Side-chain replacements in an antibody Fv directed at an HxlR-family regulator

A proline set within a helix is the most distinctive residue of this site on a bacterial transcriptional regulator of the HxlR family. Leucines and an isoleucine surround it, acidic residues continue along the helix, and a nearby loop presents an arginine beside a glutamate.

Target sequence: MYKRKTLLDLSCGIRITMEIIGSKWKPCLIDALRETPKRPSQLHREIPEAISRVLDQNLRELEAHGIIEKKIYAELPPHSEYALTELGKSVLPLIDILDEWGENHRYIFEK

Starting antibody: VH: EVTLKESGPALVKPTQTLTLTCTFSGFSIYEKKLWFGWIRQPPGKALEWLANIHDEDIKRYNPSLKNRLTISKDTSKNQVVLTMTNMDPVDTATYYCARLKGYFFNVWGQGTMVTVSS VL: DIQMTQSPSSLSASVGDRVTITCLASEDVGLHVAWYQQKPGKAPKLLIYAAFALHSGVPSRFSGSGSGTDYTLTISSLQPEDFATYYCQQSYDRPWTFGGGTKVEIK

Folding the sequences together gives this model.
């Protein structure tokens, strides 16, 4: 079991949500998987500004929370892909709201 | 601002292939996803989803129109193309191109009326 | 296919009235619902996405609510420009499907 800096407050839905998707890249990774399973290399190319080790850690955490699952294809060469679970799909309306809100507030960062 | 405009024939004969072109413009430099869908509406009737196209040639089609639809995108020409084979008078409708954002269509073209008649 | 049953099919209302339109999905669509407004001879216009989120530029008198299979569009105080046909749309599963429409007419 990990040591956590703060105990998770199960009475706070915002904190529960942030525990699951509350990182710089997790919402982007969920969004990237909305239409098709993807290999880790495809996800890294779609988010080139992220450190690869950080993206890999985010993927492991999303998998541990049941948001994504790894599918393994026994082909030549063999490969694996991540896909959204049904729980992961249920997050997408929230991601859409986050995305639209962010796009409407781009001006905060424009000089 | 994003704009879309459909073009193609207003009249086709039964059994012919319909080709519609959607010309798009006005995407900001921040937009990395150029996703589109096609929707049709028979006169006085409800909307019917036809097809979506995403990045990396990912395509999704209405299964009720199985094997009749083809969607393609050429971002260098600012075009999305819908092809529909074996047209029939029941396919008479206004055809819309729309910008797909997430799972909703936030910008629509003006539509183009296609009549299928002898 | 997920059926979206929209009711009423038409209604008559006066300026200032509160109007409520419902959409019943044949199965749980998990907030994957959008609402569109269409005026005669015009393309549809997005009002609500993610069941309750107001699209940019849409007046605050429009609101969406619901969960599971039951979804509602509300116009809190009808304005002259709101006389139109309204459609719900699910995007939970393909094919994406629209409701049959609700025509809002002037009384």
């Amino acid at each position: 079991m990990y040591k956590r800096k703060t105990l998770l407050d199960l009475s706070c839905g915002i904190r529960i949500t942030m525990e699951i998707i509350g990182s710089k890249w997790k919402p982007c990774l969920i969004d990237a998987l909305r239409e098709t399973p993807k290999r880790p290399s495809q996800l890294h190319r779609e988010i080139p500004e992220a450190i690869s080790r950080v993206l890999d850690q985010n993927l492991r955490e999303l998998e541990a929370h049941g948001i994504i699952e790894k599918k393994i294809y026994a082909e030549l060469p063999p490969h694996s892909e991540y896909a959204l679970t049904e729980l992961g799909k249920s997050v997408l309306p929230l991601i859409d709201i986050l995305d639209e809100w962010g796009e409407n507030h781009r001006y905060i960062f424009e000089k | 601002e994003v704009t879309l405009k459909e073009s193609g024939p207003a009249l086709v004969k039964p059994t012919q292939t319909l080709t519609l072109t959607c010309t798009f413009s006005g995407f900001s430099i921040y937009e990395k996803k150029l996703w589109f869908g096609w929707i049709r509406q028979p006169p006085g009737k409800a909307l019917e989803w036809l097809a979506n196209i995403h990045d990396e040639d990912i395509k999704r089609y209405n299964p009720s129109l199985k094997n009749r639809l083809t969607i393609s995108k050429d971002t260098s020409k600012n075009q999305v193309v819908l092809t529909m084979t074996n047209m029939d008078p029941v396919d008479t409708a206004t055809y819309y191109c729309a910008r797909l954002k997430g799972y909703f269509f936030n910008v629509w073209g003006q539509g183009t009326m296609v009549t299928v008649s002898s | 296919d997920i059926q979206m049953t929209q009711s009423p099919s038409s209604l008559s209302a006066s300026v200032g009235d509160r109007v409520t339109i419902t959409c019943l999905a044949s199965e749980d669509v998990g907030l994957h619902v959008a609402w569109y407004q269409q005026k005669p001879g015009k393309a549809p216009k997005l009002l609500i996405y993610a069941a309750f989120a107001l699209h940019s530029g849409v007046p605050s008198r429009f609101s969406g609510s619901g969960s599971g299979t039951d979804y509602t569009l509300t116009i809190s105080s009808l304005q002259p420009e709101d006389f139109a046909t309204y459609y719900c749309q699910q995007s939970y599963d393909r094919p994406w499907t629209f409701g049959g429409g609700t025509k809002v007419e002037i009384k």

All structures and binding outcomes here are computational predictions, and none has been measured experimentally. Antibody residues are marked HC (heavy chain) or LC (light chain) and numbered sequentially along each chain; residues without a chain label belong to the target. Each round modifies the current lead, initially the starting antibody, and is compared with it.

Round 1. HC glycine 102, which grazes Arg34 and Asp96, changes to glutamine, and LC phenylalanine 52, which rests on Ile97, to valine. The variant ranks far worse and yields no reliable pose. Glutamine may lack room where glycine fits, and valine may cover Ile97 poorly, but the two effects cannot be separated.

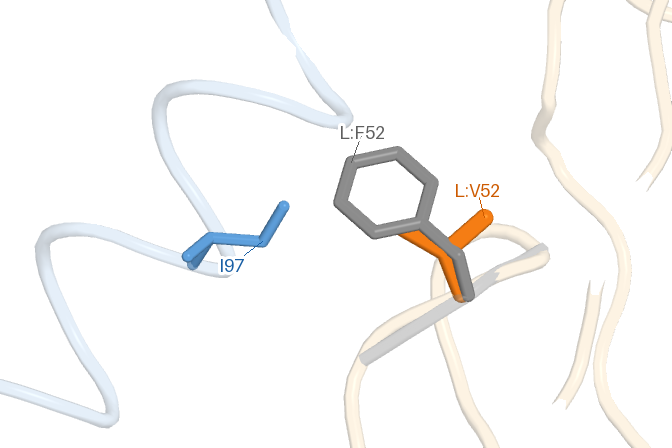
LC phenylalanine 52 to valine near Ile97, overlaid on the earlier pose, with the old side chain gray, the new one orange and target residues blue. Throughout, dashed lines are the polar contacts of just the one model drawn; a bond that most other predictions lack is treated as absent in the text.

Round 2. The replacements are HC phenylalanine 104 to histidine and LC serine 56 to glutamine. The phenylalanine lies against Asp96 and Glu100, while the serine just reaches Asn104. The ranking is essentially unchanged. HC His104 makes no lasting contact and HC Lys101 loses its salt bridge to Glu100, but LC Gln56 hydrogen-bonds to Asn104 and forms a backbone hydrogen bond with Glu100, perhaps compensating.

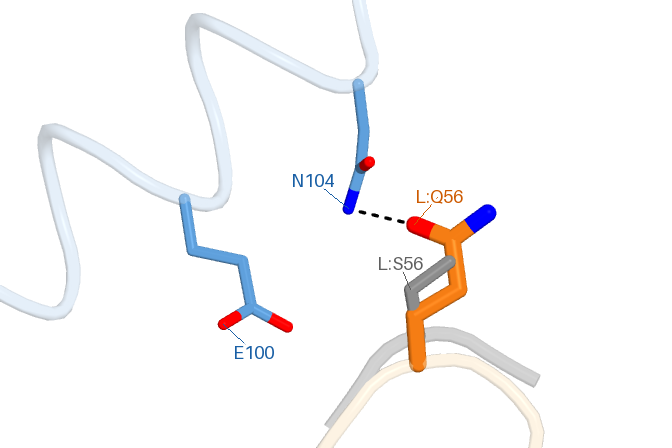
LC serine 56 to glutamine, with Glu100 and Asn104.

Round 3. HC isoleucine 58, lightly touching Thr36, changes to threonine, as does HC tyrosine 103, which contacts Arg34 and Leu92 and hydrogen-bonds to the Arg34 backbone. The predicted effect is about neutral. HC Thr58 meets Glu35, and HC Thr103 hydrogen-bonds to Asp96. A small, uncharged hydroxyl side chain may thus offset the missing ring by finding another partner.

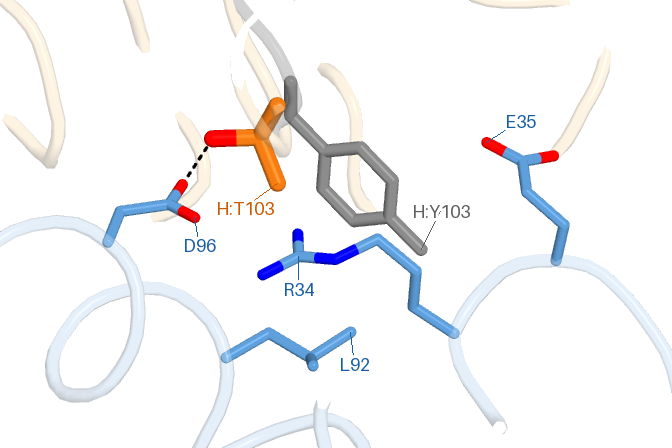
HC tyrosine 103 to threonine, among Arg34, Glu35, Leu92 and Asp96.

Round 4. This round takes LC histidine 32 to phenylalanine and LC aspartate 93 to asparagine. The histidine covers Leu92 and Pro93 and hydrogen-bonds to the Lys89 backbone; the aspartate has no stable partner. The variant ranks about level with the current lead. LC Phe32 lies on Lys89 and Pro93 without the hydrogen bond, and LC Asn93 brushes Lys89. Elsewhere, new light-chain bonds to Glu100 may balance contacts lost by HC Lys101 and HC Phe104.

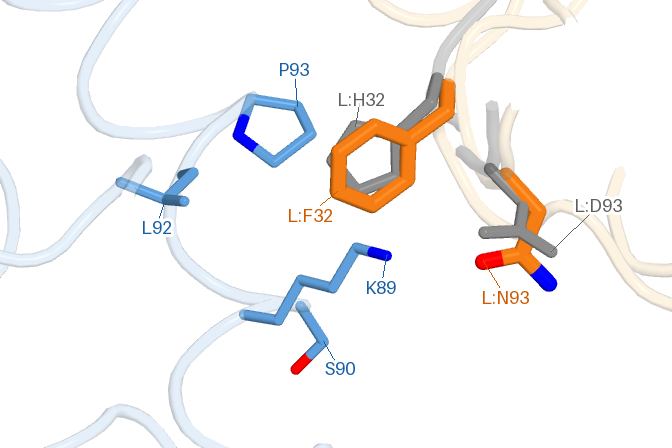
LC histidine 32 to phenylalanine and LC aspartate 93 to asparagine, with Lys89, Ser90, Leu92 and Pro93.

Round 5. LC leucine 31 changes to isoleucine, LC tyrosine 49 to tryptophan and LC serine 56 to glycine. The leucine sits on Pro93, the framework tyrosine spans Asp96, Ile97 and Glu100, and the serine skims Asn104. The combination is expected to hurt. No dependable pose emerges, so crowding of the helix by the larger tryptophan is only one possible cause.

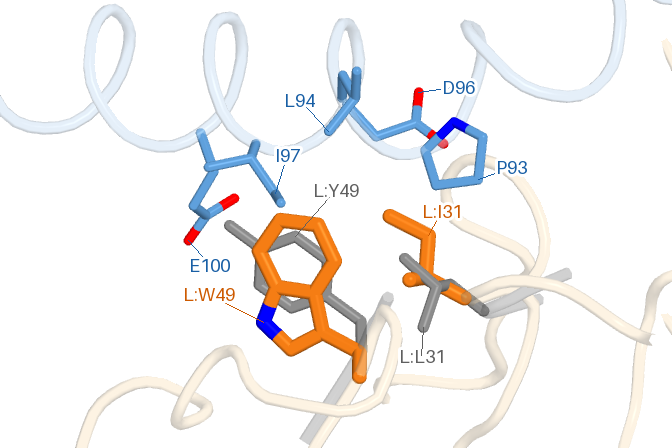
LC tyrosine 49 to tryptophan and LC leucine 31 to isoleucine, with Pro93, Leu94, Asp96, Ile97 and Glu100.

Round 6. HC tyrosine 103 to lysine is paired with LC alanine 53 to isoleucine. The tyrosine lies against Arg34 and Leu92, the alanine against Ile97. The predicted effect is strongly negative, and the antibody cannot be placed with confidence. Lysine might be repelled by Arg34, and isoleucine might overfill the space beside Ile97.

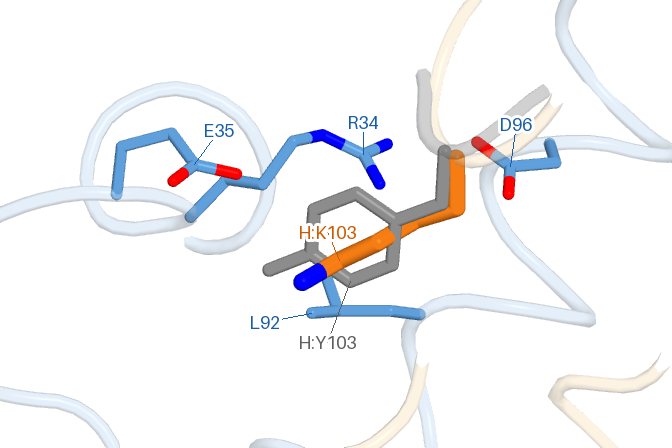
HC tyrosine 103 to lysine, with Arg34, Glu35, Leu92 and Asp96.

Round 7. HC histidine 54, which contacts Glu35, changes to asparagine, and HC glutamate 56, near the similarly charged Glu46, to serine. The ranking hardly moves. HC Asn54 only grazes Glu35, HC Ser56 has no regular partner, and LC Tyr92 gains contact with Lys89. Any relief of charge repulsion seems either small or cancelled by the loss of the ring.

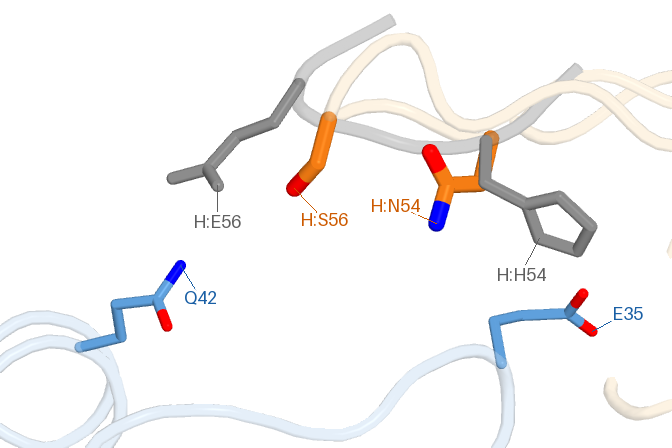
HC histidine 54 to asparagine and HC glutamate 56 to serine, with Glu35 and Gln42.

Round 8. The replacements are HC tyrosine 30 to lysine, HC tyrosine 103 to aspartate and LC tyrosine 92 to arginine. The first tyrosine rests on Arg106 and hydrogen-bonds to Glu110, the second contacts Arg34 and Leu92, and the third hydrogen-bonds to Glu86. This design ranks much lower, with no trustworthy pose. Exchanging three interface rings for charges probably sacrifices packing and raises the cost of shedding water, although no single replacement can be blamed.

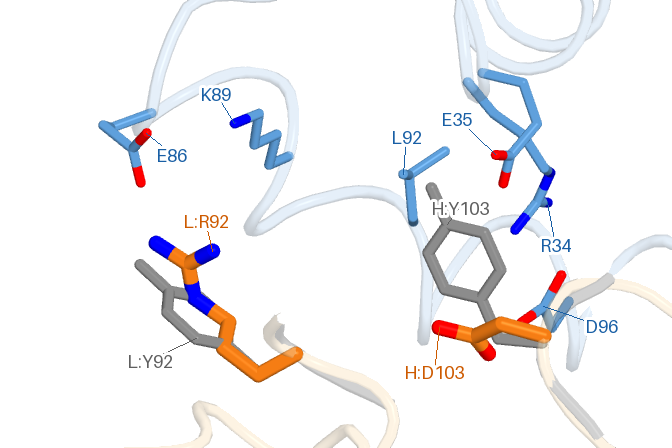
HC tyrosine 103 to aspartate and LC tyrosine 92 to arginine, overlaid on the earlier pose near Arg34, Glu86, Lys89 and Asp96.

Round 9. HC lysine 32 changes to asparagine, HC glutamate 56 to arginine and LC tyrosine 49 to leucine. The lysine has no stable contact, the glutamate is near Glu46, and the tyrosine covers Asp96, Ile97 and Glu100. The set is expected neither to help nor to hurt. Neither new heavy-chain residue engages the target steadily. LC Leu49 retains Asp96 and Glu100, and new hydrogen bonds from LC His55 and LC Ser56 may make up for losses, including its Ile97 contact.

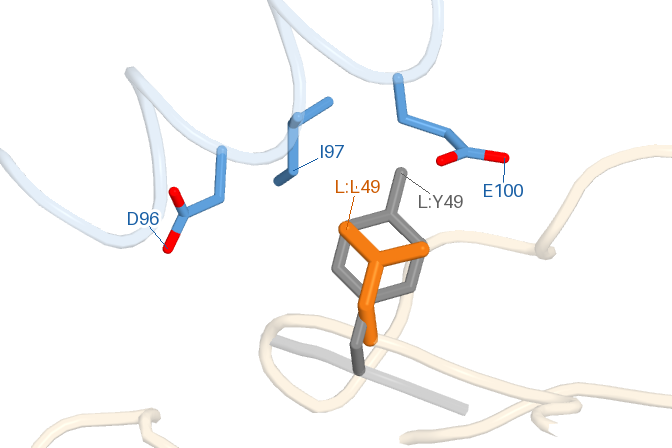
LC tyrosine 49 to leucine, beside Asp96, Ile97 and Glu100.

Round 10. HC arginine 60 to phenylalanine accompanies HC lysine 101 to arginine. The original arginine forms a salt bridge with Glu35 and hydrogen-bonds to its backbone, while the lysine pairs with Asp99, Glu100 and Glu103. The variant ranks much the same. HC Phe60 lies against Glu35, and HC Arg101 keeps the bridges to Asp99 and Glu100. Ring packing can apparently stand in for a charge pair at Glu35.

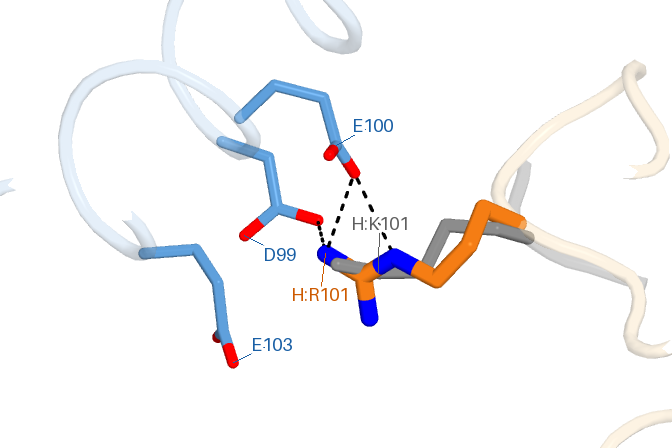
HC lysine 101 to arginine, with Asp99, Glu100 and Glu103.

Round 11. This round takes HC tyrosine 30 to glutamate, HC tyrosine 103 to lysine and LC tyrosine 92 to asparagine. Their respective partners are Arg106 and Glu110, Arg34 and Leu92, and Glu86. A large negative effect is predicted. With the pose uncertain, contacts offer no explanation, though the parallel with round 8 suggests that these tyrosines matter as a group.

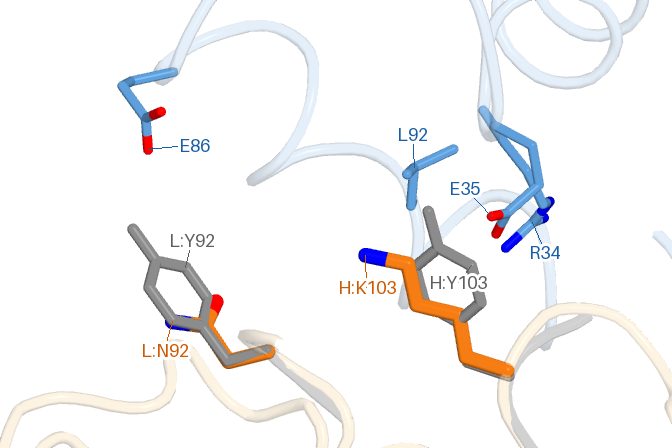
HC tyrosine 103 to lysine and LC tyrosine 92 to asparagine, overlaid on the earlier pose near Arg34, Glu35, Glu86 and Leu92.

Round 12. HC phenylalanine 104, lying on Asp96 and Glu100, changes to tyrosine, and LC glycine 30, at the edge of Pro93, to histidine. The predicted effect is negligible. HC Tyr104 touches and hydrogen-bonds to Asp96, and LC His30 reaches Ser90. HC Lys101 loses its bridge to Asp99, which may cancel these gains. The starting antibody remains the current lead.

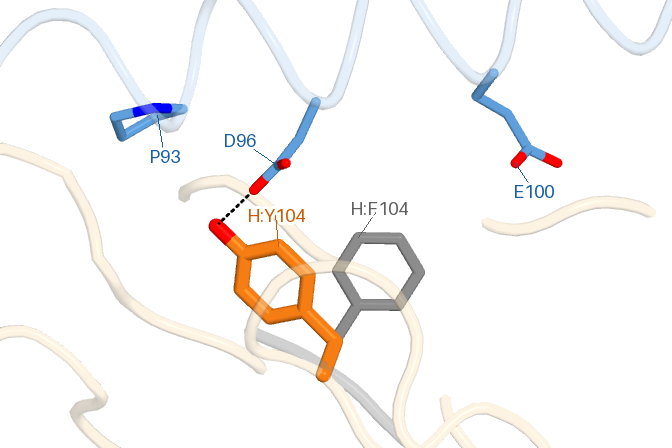
HC phenylalanine 104 to tyrosine, with Pro93, Asp96 and Glu100.

Round 13. The replacements are HC histidine 54 to tryptophan and LC arginine 94 to tyrosine. Both old residues meet Glu35, the histidine by packing and the arginine through a salt bridge. The variant ranks better and becomes the current lead. Both new rings press against Glu35 and hydrogen-bond to it, HC Trp54 also reaches Arg34, and HC Tyr103 gains a backbone hydrogen bond with Asp96. Aromatic enclosure seems to suit this glutamate, though the credit belongs to the pair.

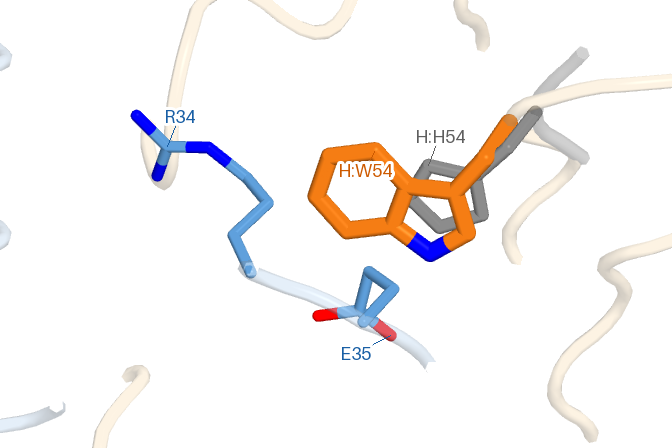
HC histidine 54 to tryptophan, beside Arg34 and Glu35.

Round 14. HC tryptophan 54, which contacts Arg34 and Glu35, changes to phenylalanine, and LC histidine 55, which has no stable partner, to tyrosine. The predicted effect is positive, and both replacements are carried forward. HC Phe54 stays against Glu35 without a hydrogen bond, and LC Tyr55 just reaches Glu100. These contacts do not explain the gain, but they suggest that the tryptophan's hydrogen bond is dispensable.

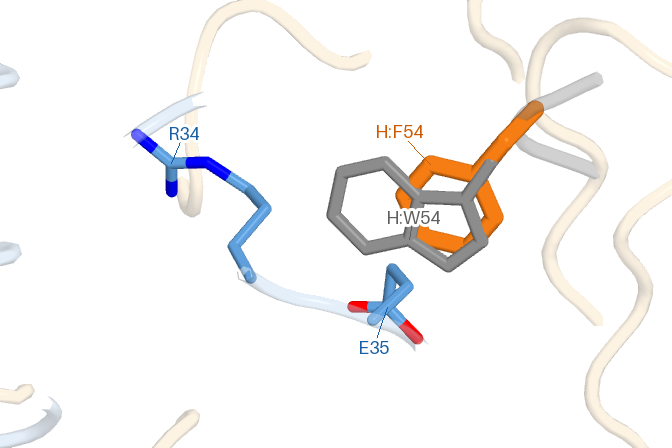
HC tryptophan 54 to phenylalanine, beside Arg34 and Glu35.

Round 15. HC tyrosine 30 to glutamate is combined with LC tyrosine 94 to phenylalanine. The former tyrosine engages Arg106 and Glu110; the latter touches and hydrogen-bonds to Glu35. The design ranks far lower. HC Glu30 holds no steady contact, and LC Phe94 keeps its packing but loses the hydrogen bond. The bond to Glu110 also disappears in rounds 3, 9 and 10 without net penalty, so likelier causes are lost packing on Arg106, added negative charge near acidic residues, or the missing hydroxyl at Glu35.

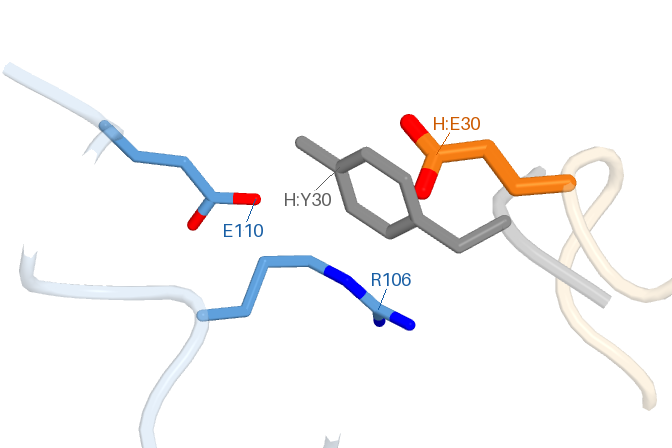
HC tyrosine 30 to glutamate, with Arg106 and Glu110.

Round 16. HC phenylalanine 54 changes to serine, LC alanine 53 to lysine and LC tyrosine 92 to proline. The phenylalanine contacts Glu35, the alanine Ile97, and the tyrosine Glu86 and Lys89. Together they are expected to hurt greatly, and no reliable pose results. Any could contribute: serine removes a ring, lysine brings bulk and charge to a nonpolar contact, and proline constrains the loop while removing hydrogen-bond donors.

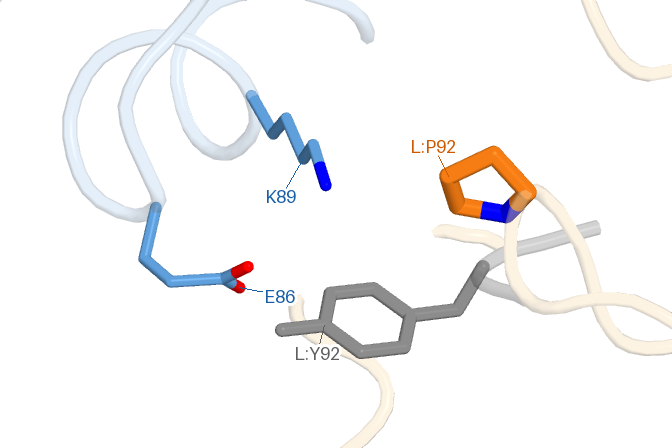
LC tyrosine 92 to proline, with Glu86 and Lys89.

Round 17. The replacements are HC asparagine 106 to serine, LC histidine 32 to phenylalanine and LC aspartate 93 to asparagine. HC Asn106 has no stable contact, the histidine meets Leu92, Pro93 and the Lys89 backbone, and the aspartate grazes Lys89. Ranking higher, this variant becomes the current lead. LC Phe32 spreads across Lys89, Ser90, Leu92 and Pro93, LC Asn93 hydrogen-bonds to Lys89, and HC Ser106 remains unengaged. The same light-chain pair is neutral in round 4, so the gain may depend on the intervening replacements or on an indirect effect of the serine.

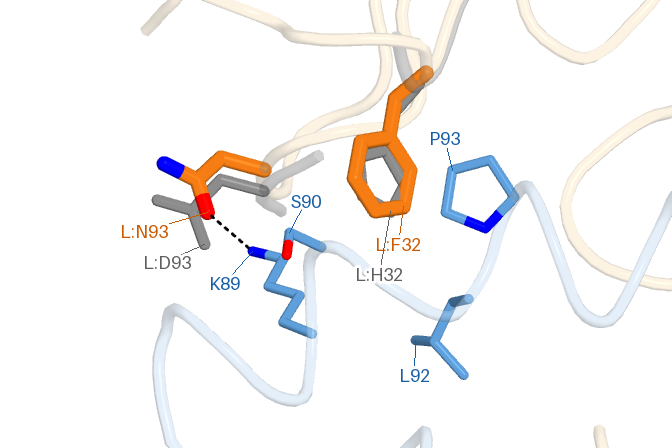
LC histidine 32 to phenylalanine and LC aspartate 93 to asparagine, beside Lys89, Ser90, Leu92 and Pro93.

Round 18. HC tyrosine 103, now engaging Arg34, Glu35, Leu92 and Asp96, changes to histidine, and LC tyrosine 55, brushing Glu100, to glycine. The variant ranks worse and is not kept. HC His103 retains packing on Arg34 and the backbone bond with Asp96, but loses Leu92, Glu35 and the hydrogen bond to Arg34. LC Gly55 has no lasting contact. The shorter ring may fail to span the site, although the glycine could also contribute.

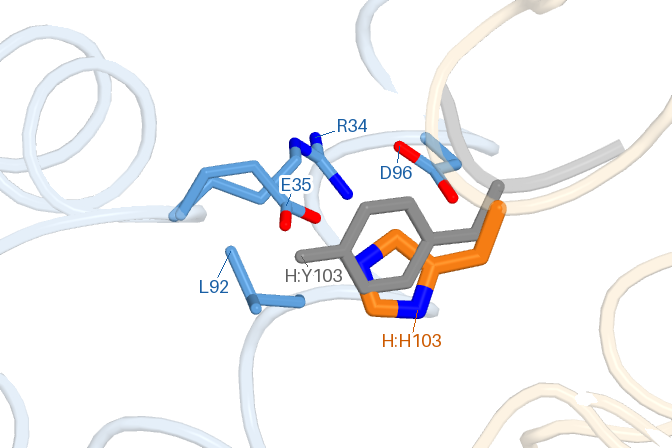
HC tyrosine 103 to histidine, among Arg34, Glu35, Leu92 and Asp96.

The best design overall comes from round 17. It carries the replacements of rounds 13, 14 and 17, ranks far better than the starting antibody, and has a confidently predicted interface.

Final antibody: VH: EVTLKESGPALVKPTQTLTLTCTFSGFSIYEKKLWFGWIRQPPGKALEWLANIFDEDIKRYNPSLKNRLTISKDTSKNQVVLTMTNMDPVDTATYYCARLKGYFFSVWGQGTMVTVSS VL: DIQMTQSPSSLSASVGDRVTITCLASEDVGLFVAWYQQKPGKAPKLLIYAAFALYSGVPSRFSGSGSGTDYTLTISSLQPEDFATYYCQQSYNYPWTFGGGTKVEIK

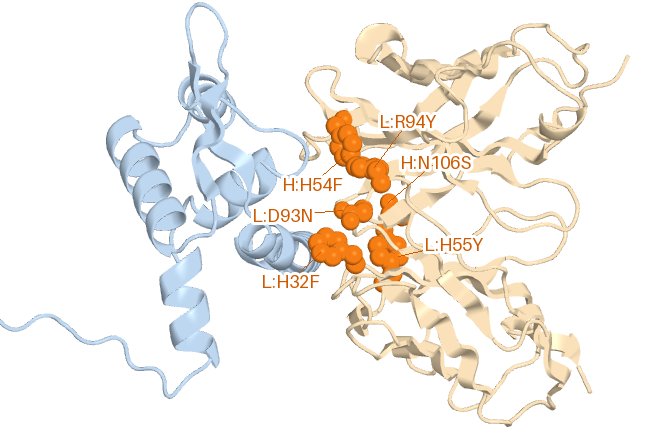
The final complex, with the target pale blue, the antibody pale orange and side chains that differ from the start as orange spheres.

At the target's Arg34 and Glu35 loop, the predictions favor aromatic rings, some bearing hydrogen-bond donors. HC Trp35 lies on Arg34, while HC Phe54, HC Tyr103 and LC Tyr94 surround Glu35, with both tyrosines hydrogen-bonding to it. HC Arg60 adds a salt bridge, although phenylalanine appears acceptable there.

Along the helix, they favor nonpolar cover for Pro93 from LC Leu31 and LC Phe32, and for Ile97 from LC Tyr49, LC Phe52 and the small LC Ala50 and LC Ala53. Neutral polar groups on LC Tyr92 and LC Asn93 serve Glu86 and Lys89. Farther along, lysine or arginine at HC 101 complements the acidic stretch around Glu100, and HC Tyr30 supplies a ring for Arg106.

The predictions disfavor designs that put charges at HC 30 or HC 103, enlarge HC Gly102, LC Tyr49 or LC Ala53, or give up LC Phe52, LC Tyr92 or the hydroxyl of LC Tyr94. Each caution rests on combined replacements, so the most consistent warning is the general one against trading several interface rings for charged or small side chains at once.